Mutating a nanobody against a HicB-like antitoxin

The starting design was a 120-residue nanobody modelled against a bacterial HicB-like antitoxin domain-containing protein.

Target sequence: MKKYLVVIEKTATGYSAYSPDLEGCIATGKTRDEVEREMQEAIEFHLEGIARNGDPIPEPRTYSRYVEIPLG

Starting nanobody: QVQLQESGGGLVQPGGSLRLSCAASGFTSPIRRMYWVRQAPEKGLEWVSTIDGRYDTIYYKDSVKGRFTVSRDNAKNTLYLQMNSLKPEDAAQYYCAAAGRVDGRPAYYRGQGTQVTVSS

A model of the two together, with the target as the first chain:
């Protein structure tokens, strides 16, 4: 089982999502719940396409963390 | 049968333009996402553009933004890629790809590709 990092960004019209490990795998939605559902499906389709072409599945290689910055 | 057919590739000089077409057929439900991707010799597949069909939102790789424009003819199920200000690094086999549902199941398809050559 593999876990791909999803980055969700608030936009002027809603939300967009991407994964740093899956170039071009992008989804949009009007709400955070919608974009998360759309991104799950987008990742599934993206991986199926890679596998159908006989290409190796990209290994998840990214992590995220928040860094606390004192602002004065 | 689901078919994706790219056309419009050719040889251009740097700074030139080409318009690629991708005709899609055989999908049993609306196409959710379409893509342009490309592959240069001895290189991996590189993403160019994603079209989210639900909201007609189009995303571009940064290196082509402002030079490439995607458009869509929904009546003909055809996706276009207008490529302007072409550079040698844009030379590649260009593919369109589509994600949708066939018989209620998720499916991903890619066409045979069309060659874009940019002579120096």
């Amino acid at each position: 089982m593999k876990k791909y990092l999803v980055v969700i960004e608030k936009t002027a019209t809603g939300y967009s999502a991407y994964s740093p490990d899956l170039e071009g795998c992008i989804a949009t939605g009007k709400t955070r719940d919608e974009v998360e559902r759309e991104m799950q499906e987008a990742i599934e389709f993206h991986l199926e396409g890679i596998a159908r072409n006989g290409d190796p599945i990209p290994e998840p290689r990214t992590y995220s963390r928040y860094v606390e910055i004192p602002l004065g | 049968q689901v078919q994706l057919q790219e056309s419009g590739g050719g040889l251009v000089q740097p700074g030139g333009s080409l318009r690629l077409s991708c005709a899609a057929s055989g999908f049993t439900s609306p196409i959710r996402r379409m893509y342009w991707v490309r592959q240069a010799p001895e290189k991996g597949l590189e993403w160019v553009s994603t079209i989210d069909g639900r909201y007609d939102t189009i995303y571009y790789k940064d290196s082509v933004k402002g030079r490439f424009t995607v458009s869509r003819d929904n009546a003909k199920n055809t996706l276009y890629l207008q490529m302007n200000s072409l550079k040698p690094e844009d030379a590649a086999q260009y593919y369109c790809a589509a994600a949708g549902r066939v018989d209620g199941r998720p499916a991903y398809y890619r066409g045979q590709g069309t060659q874009v050559t940019v002579s120096s």

Residues are numbered sequentially along each chain, not by an antibody scheme. The nanobody's R32, R33, R54 and R101 formed salt bridges with target glutamates, while its CDR3 lay against the helix bearing target F45. Its W47, T50 and Y59 gathered around target I26 on a strand. Nothing was measured in a lab: the structures and the effect of every mutation were computed predictions.

Round 1 paired R101P and Y109K in CDR3, where R101 formed a salt bridge with target E41 and Y109 rested against target R52. The variant underperformed in silico and could not be placed reliably on the target. Losing the bridge or bringing lysine near an arginine may have hurt. The starting design remained the parent, the best design so far.

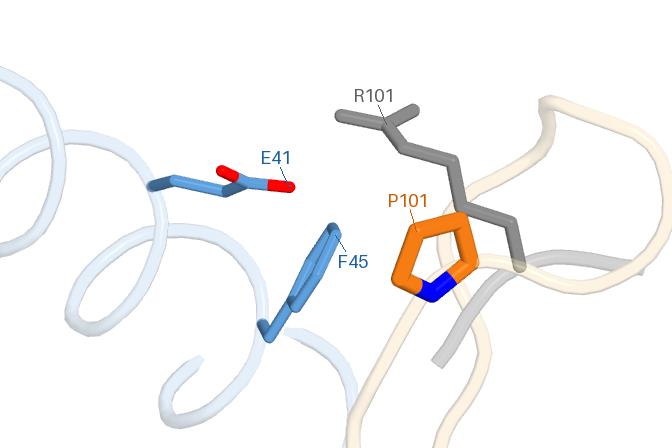
R101P beside target E41 and F45, with the old side chain gray, the new one orange and target residues blue. Here and below, any dashes link polar atoms that lie close in one sampled model; the text goes by what most predictions agree on, which may be fewer bonds.

Round 2 tried G100L and P106L in CDR3. G100 grazed target F45, and P106 packed against it. The predicted effect was positive, and this became the parent. L100 still only brushed the ring, but L106 spread across target E44, F45 and E48. R101 gained a bridge to target E44 and framework L45 reached target N53 and D55, although Y108 left target F45. The broader contact probably helped.

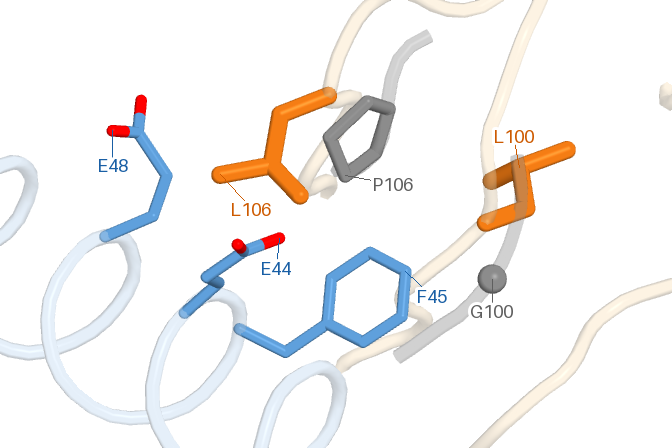
P106L and G100L with target E44, F45 and E48.

Round 3 combined R32L in CDR1 with Y55T in CDR2. R32 bridged target E38 and E41, while Y55 touched target T28 and K30 and hydrogen-bonded to E34. The pair was predicted to be severely damaging. No dependable pose emerged, perhaps because leucine cannot pair with acids and threonine lacks tyrosine's reach.

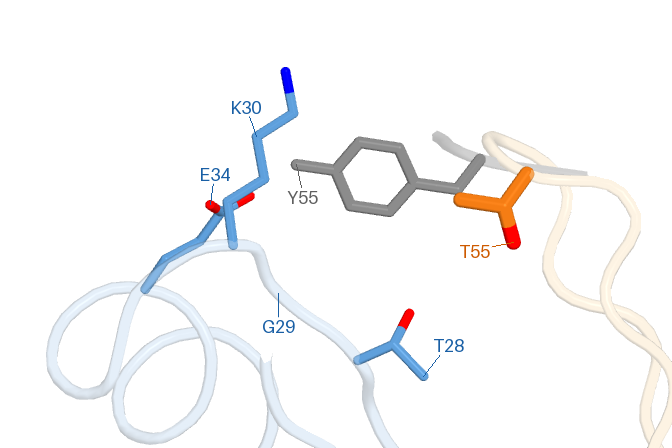
Y55T with target T28, G29, K30 and E34.

Round 4 made R33S in CDR1 and R54K in CDR2. R33 hydrogen-bonded to the target's I26 backbone and touched its A42; R54 engaged the target's T28 backbone, E34 and E38. This variant underperformed the parent in silico, and its placement was uncertain. Lysine kept one positive charge, but both replacements offer less reach and hydrogen bonding than arginine, a possible cause.

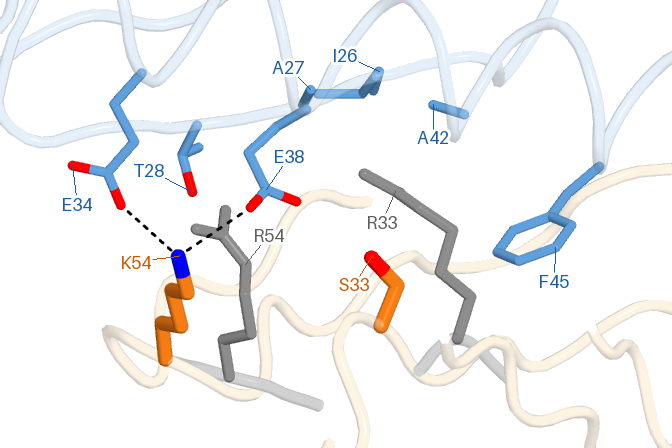
R54K and R33S with target I26, T28, E34, E38 and A42.

Round 5 introduced D52I and Y55G in CDR2. D52 skimmed target T28, and Y55 contacted target T28, K30 and E34. The mutations were predicted to be advantageous and were carried forward. I52 settled against target I26, A27 and T28, whereas G55 made no lasting contact and R54 lost its salt bridges. Hydrophobic packing on the strand may have outweighed those losses.

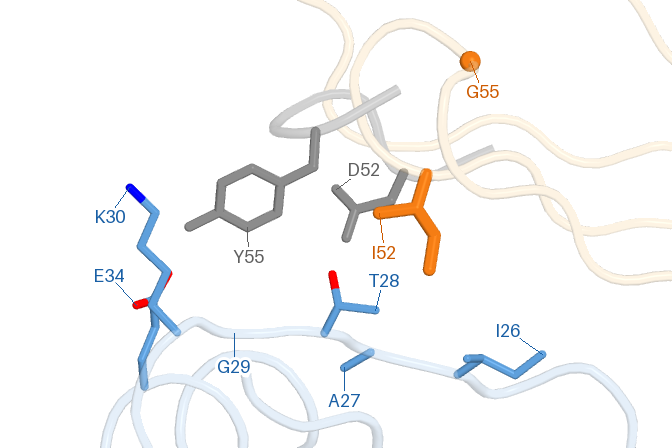
D52I and Y55G with target I26, A27, T28, K30 and E34.

In round 6, I52N replaced that strand-packing isoleucine, and L106P replaced a leucine lying on target F45. The pair was predicted to be tolerated, with no clear change, so the parent stayed. N52 held no stable contact, while P106 touched target E44 and F45, and R32 and R101 also reached that ring. A loss at the strand may have cancelled a gain at the helix.

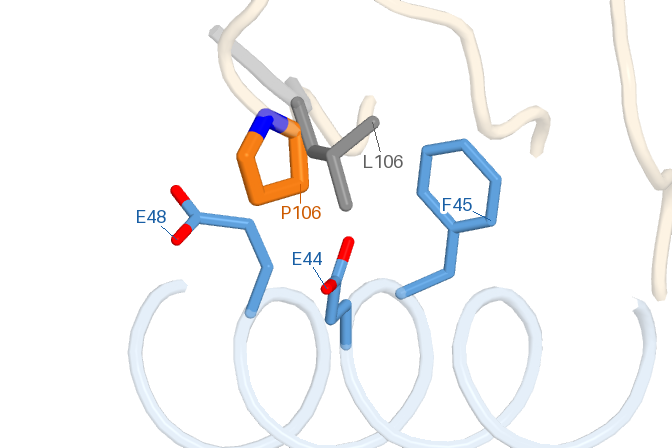
L106P with target E44, F45 and E48, the old binder overlaid on the new pose.

Round 7 tested R33G and L100G. R33 held the target's I26 backbone and A42, while L100 lightly touched target F45. The predicted effect was strongly negative, with no reliable pose. As in round 4, removing R33 was a plausible cause, although two glycines could also have loosened the loops.

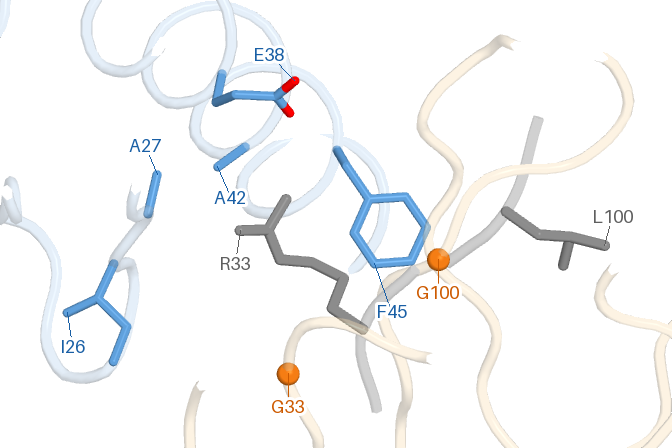
R33G and L100G with target I26, A42 and F45.

Round 8 brought A107M and Y108N to CDR3. A107 grazed target F45; Y108 covered target F45, G49 and R52, with its backbone hydrogen-bonded to that arginine. The variant underperformed in silico. N108 kept the backbone bond but lost the packing, and M107 found no consistent partner, suggesting that the tyrosine ring mattered.

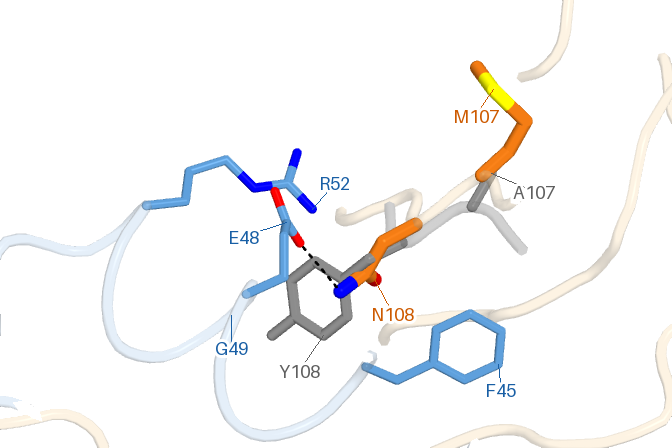
Y108N and A107M with target F45, E48, G49 and R52.

Round 9 used L106F and A107V, where L106 rested on target F45 and A107 scarcely reached it. The predicted effect was negative. F106 lay against target E41 and E44 instead, and V107 had no stable contact. Although R33 gained packing on target F45, a bulky ring among glutamates was probably a poor exchange.

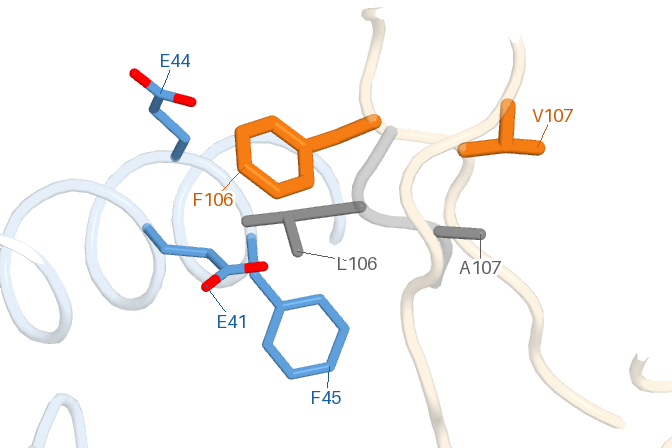
L106F and A107V with target E41, E44 and F45.

Round 10 joined R32E with L106G, changing the arginine that bridged target E38 and E41 and the leucine on target F45. The design underperformed badly in silico and had no trustworthy placement. Glutamate likely repelled the target's acids, while glycine offered no side chain for packing.

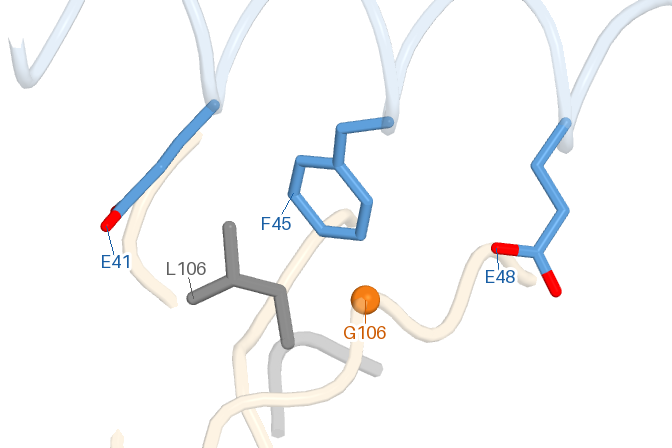
L106G with target E41, F45 and E48.

In round 11, R101I and L106H altered the residues contacting target E41 and F45, respectively. Together they were predicted to be highly damaging. The pose was unresolved, but as in round 1, losing the R101 salt bridge was a reasonable suspect.

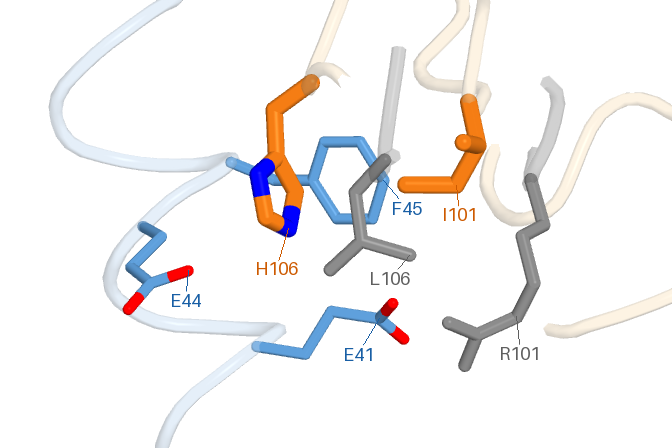
L106H and R101I with target E41, E44 and F45.

Round 12 placed I52Y and Y59M in CDR2. I52 lay along target I26, A27 and T28, and Y59 also leaned on target I26. The predicted effect was large and negative, leaving no convincing pose. Tyrosine may have crowded the strand, or methionine may have been a poor substitute for the flat ring.

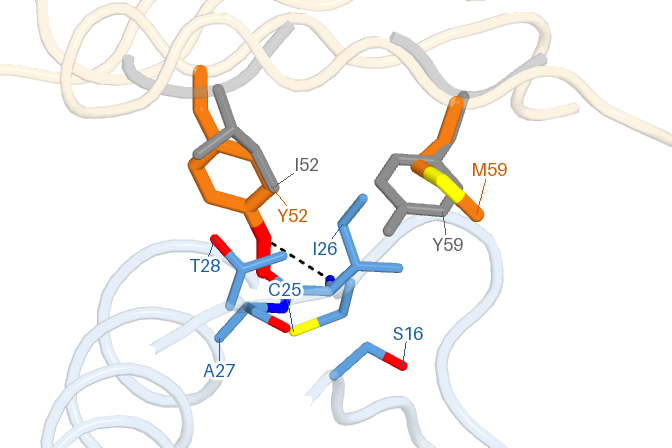
I52Y and Y59M with target I26, A27 and T28.

Round 13 tried L106D and Y108L. Both old residues touched target F45, and Y108 extended to target G49 and R52. In silico, the variant fell far below the parent and could not be positioned with confidence. An aspartate near the acidic helix and the loss of an aromatic ring could each have contributed.

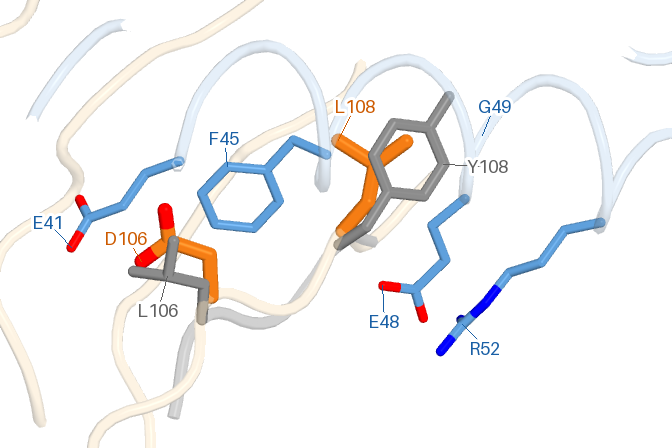
Y108L and L106D with target E41, F45, E48, G49 and R52, the variant overlaid on the earlier design's pose.

Round 14 combined G53V in CDR2 with L106P. G53 had no regular target contact, and L106 sat on target F45. This variant greatly outperformed the parent in silico and replaced it. P106 packed against target E44 and F45, R32 and R101 closed on that ring, and Y59 reached target T28, although framework L45 lost its backbone bond to target D55. Similar helix contacts had appeared in round 6 without a net gain, so keeping I52 may have mattered. V53 made no steady contact but might have shaped the loop.

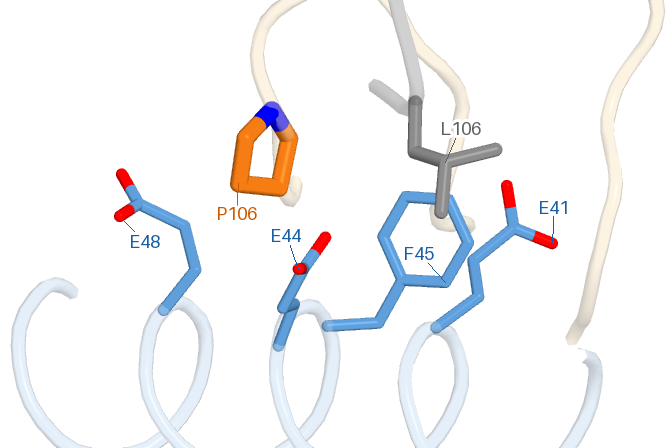
L106P with target E41, E44, F45 and E48.

Round 15 made Y35H in CDR1 and A99P in CDR3. Y35 brushed target F45, and A99 packed against it. The pair was predicted to be very damaging. P99 kept its contact and H35 had none that persisted. Elsewhere, R32, R33 and T50 lost contacts with target F45, A42 and G24, respectively, suggesting a shift in how the nanobody sat.

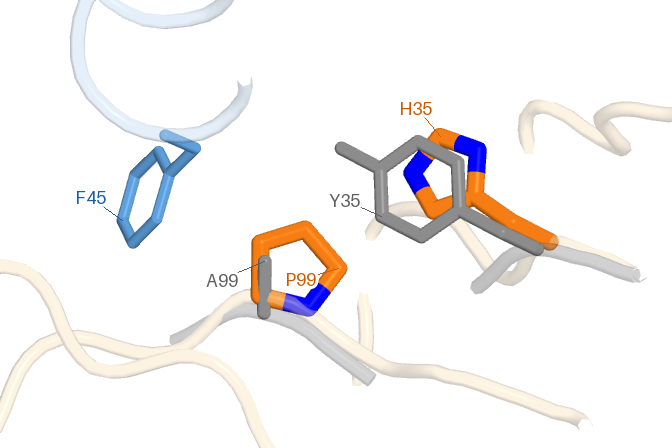
A99P and Y35H with target F45.

Round 16 tested T50Q in CDR2 and R101K. T50 hydrogen-bonded to the target's G24 backbone, while R101 bridged target E41 and E44 and packed against E41 and F45. The predicted effect was sharply negative. Both new residues kept the same interactions, so the contacts did not explain the result.

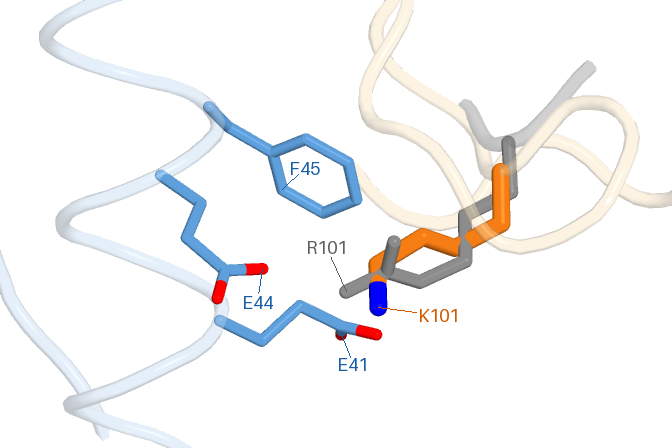
R101K with target E41, E44 and F45.

The best design came from round 14 and far outperformed the start in silico, with a confidently predicted interface. It carried D52I, G53V, Y55G and G100L, with position 106 back at its original proline.

Final sequence: QVQLQESGGGLVQPGGSLRLSCAASGFTSPIRRMYWVRQAPEKGLEWVSTIIVRGDTIYYKDSVKGRFTVSRDNAKNTLYLQMNSLKPEDAAQYYCAAALRVDGRPAYYRGQGTQVTVSS

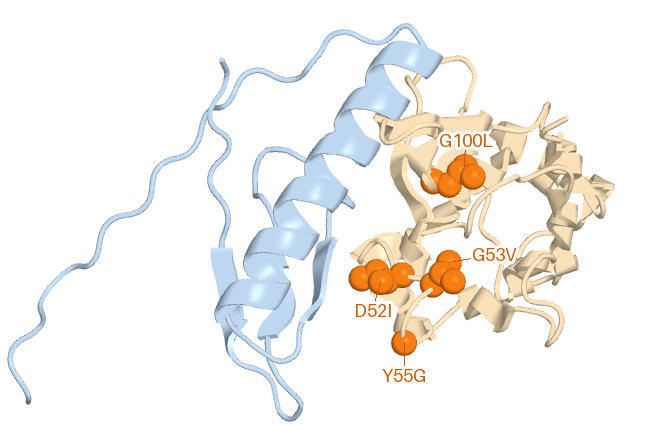
The whole final complex, with the target pale blue, the binder pale orange and side chains that differ from the start as orange spheres.

Against this target, the predictions favored arginines at binder positions 32 and 101 to pair with the helix's E38, E41 and E44, and at 33 to hold the target's I26 backbone. All three also surrounded target F45, together with the binder's compact A99 and P106, while aromatic Y108 covered the helix farther along. The target strand was best matched by hydrophobic I52 and aromatic W47 and Y59, with T50 and K61 securing the adjacent target loop.

Mutations came in pairs, so preferences at single positions remain inferences. The predictions argued against replacing those three arginines, placing acids near the target's glutamates, removing the rings at binder positions 59 and 108, or adding bulky aromatics at 52 and 106.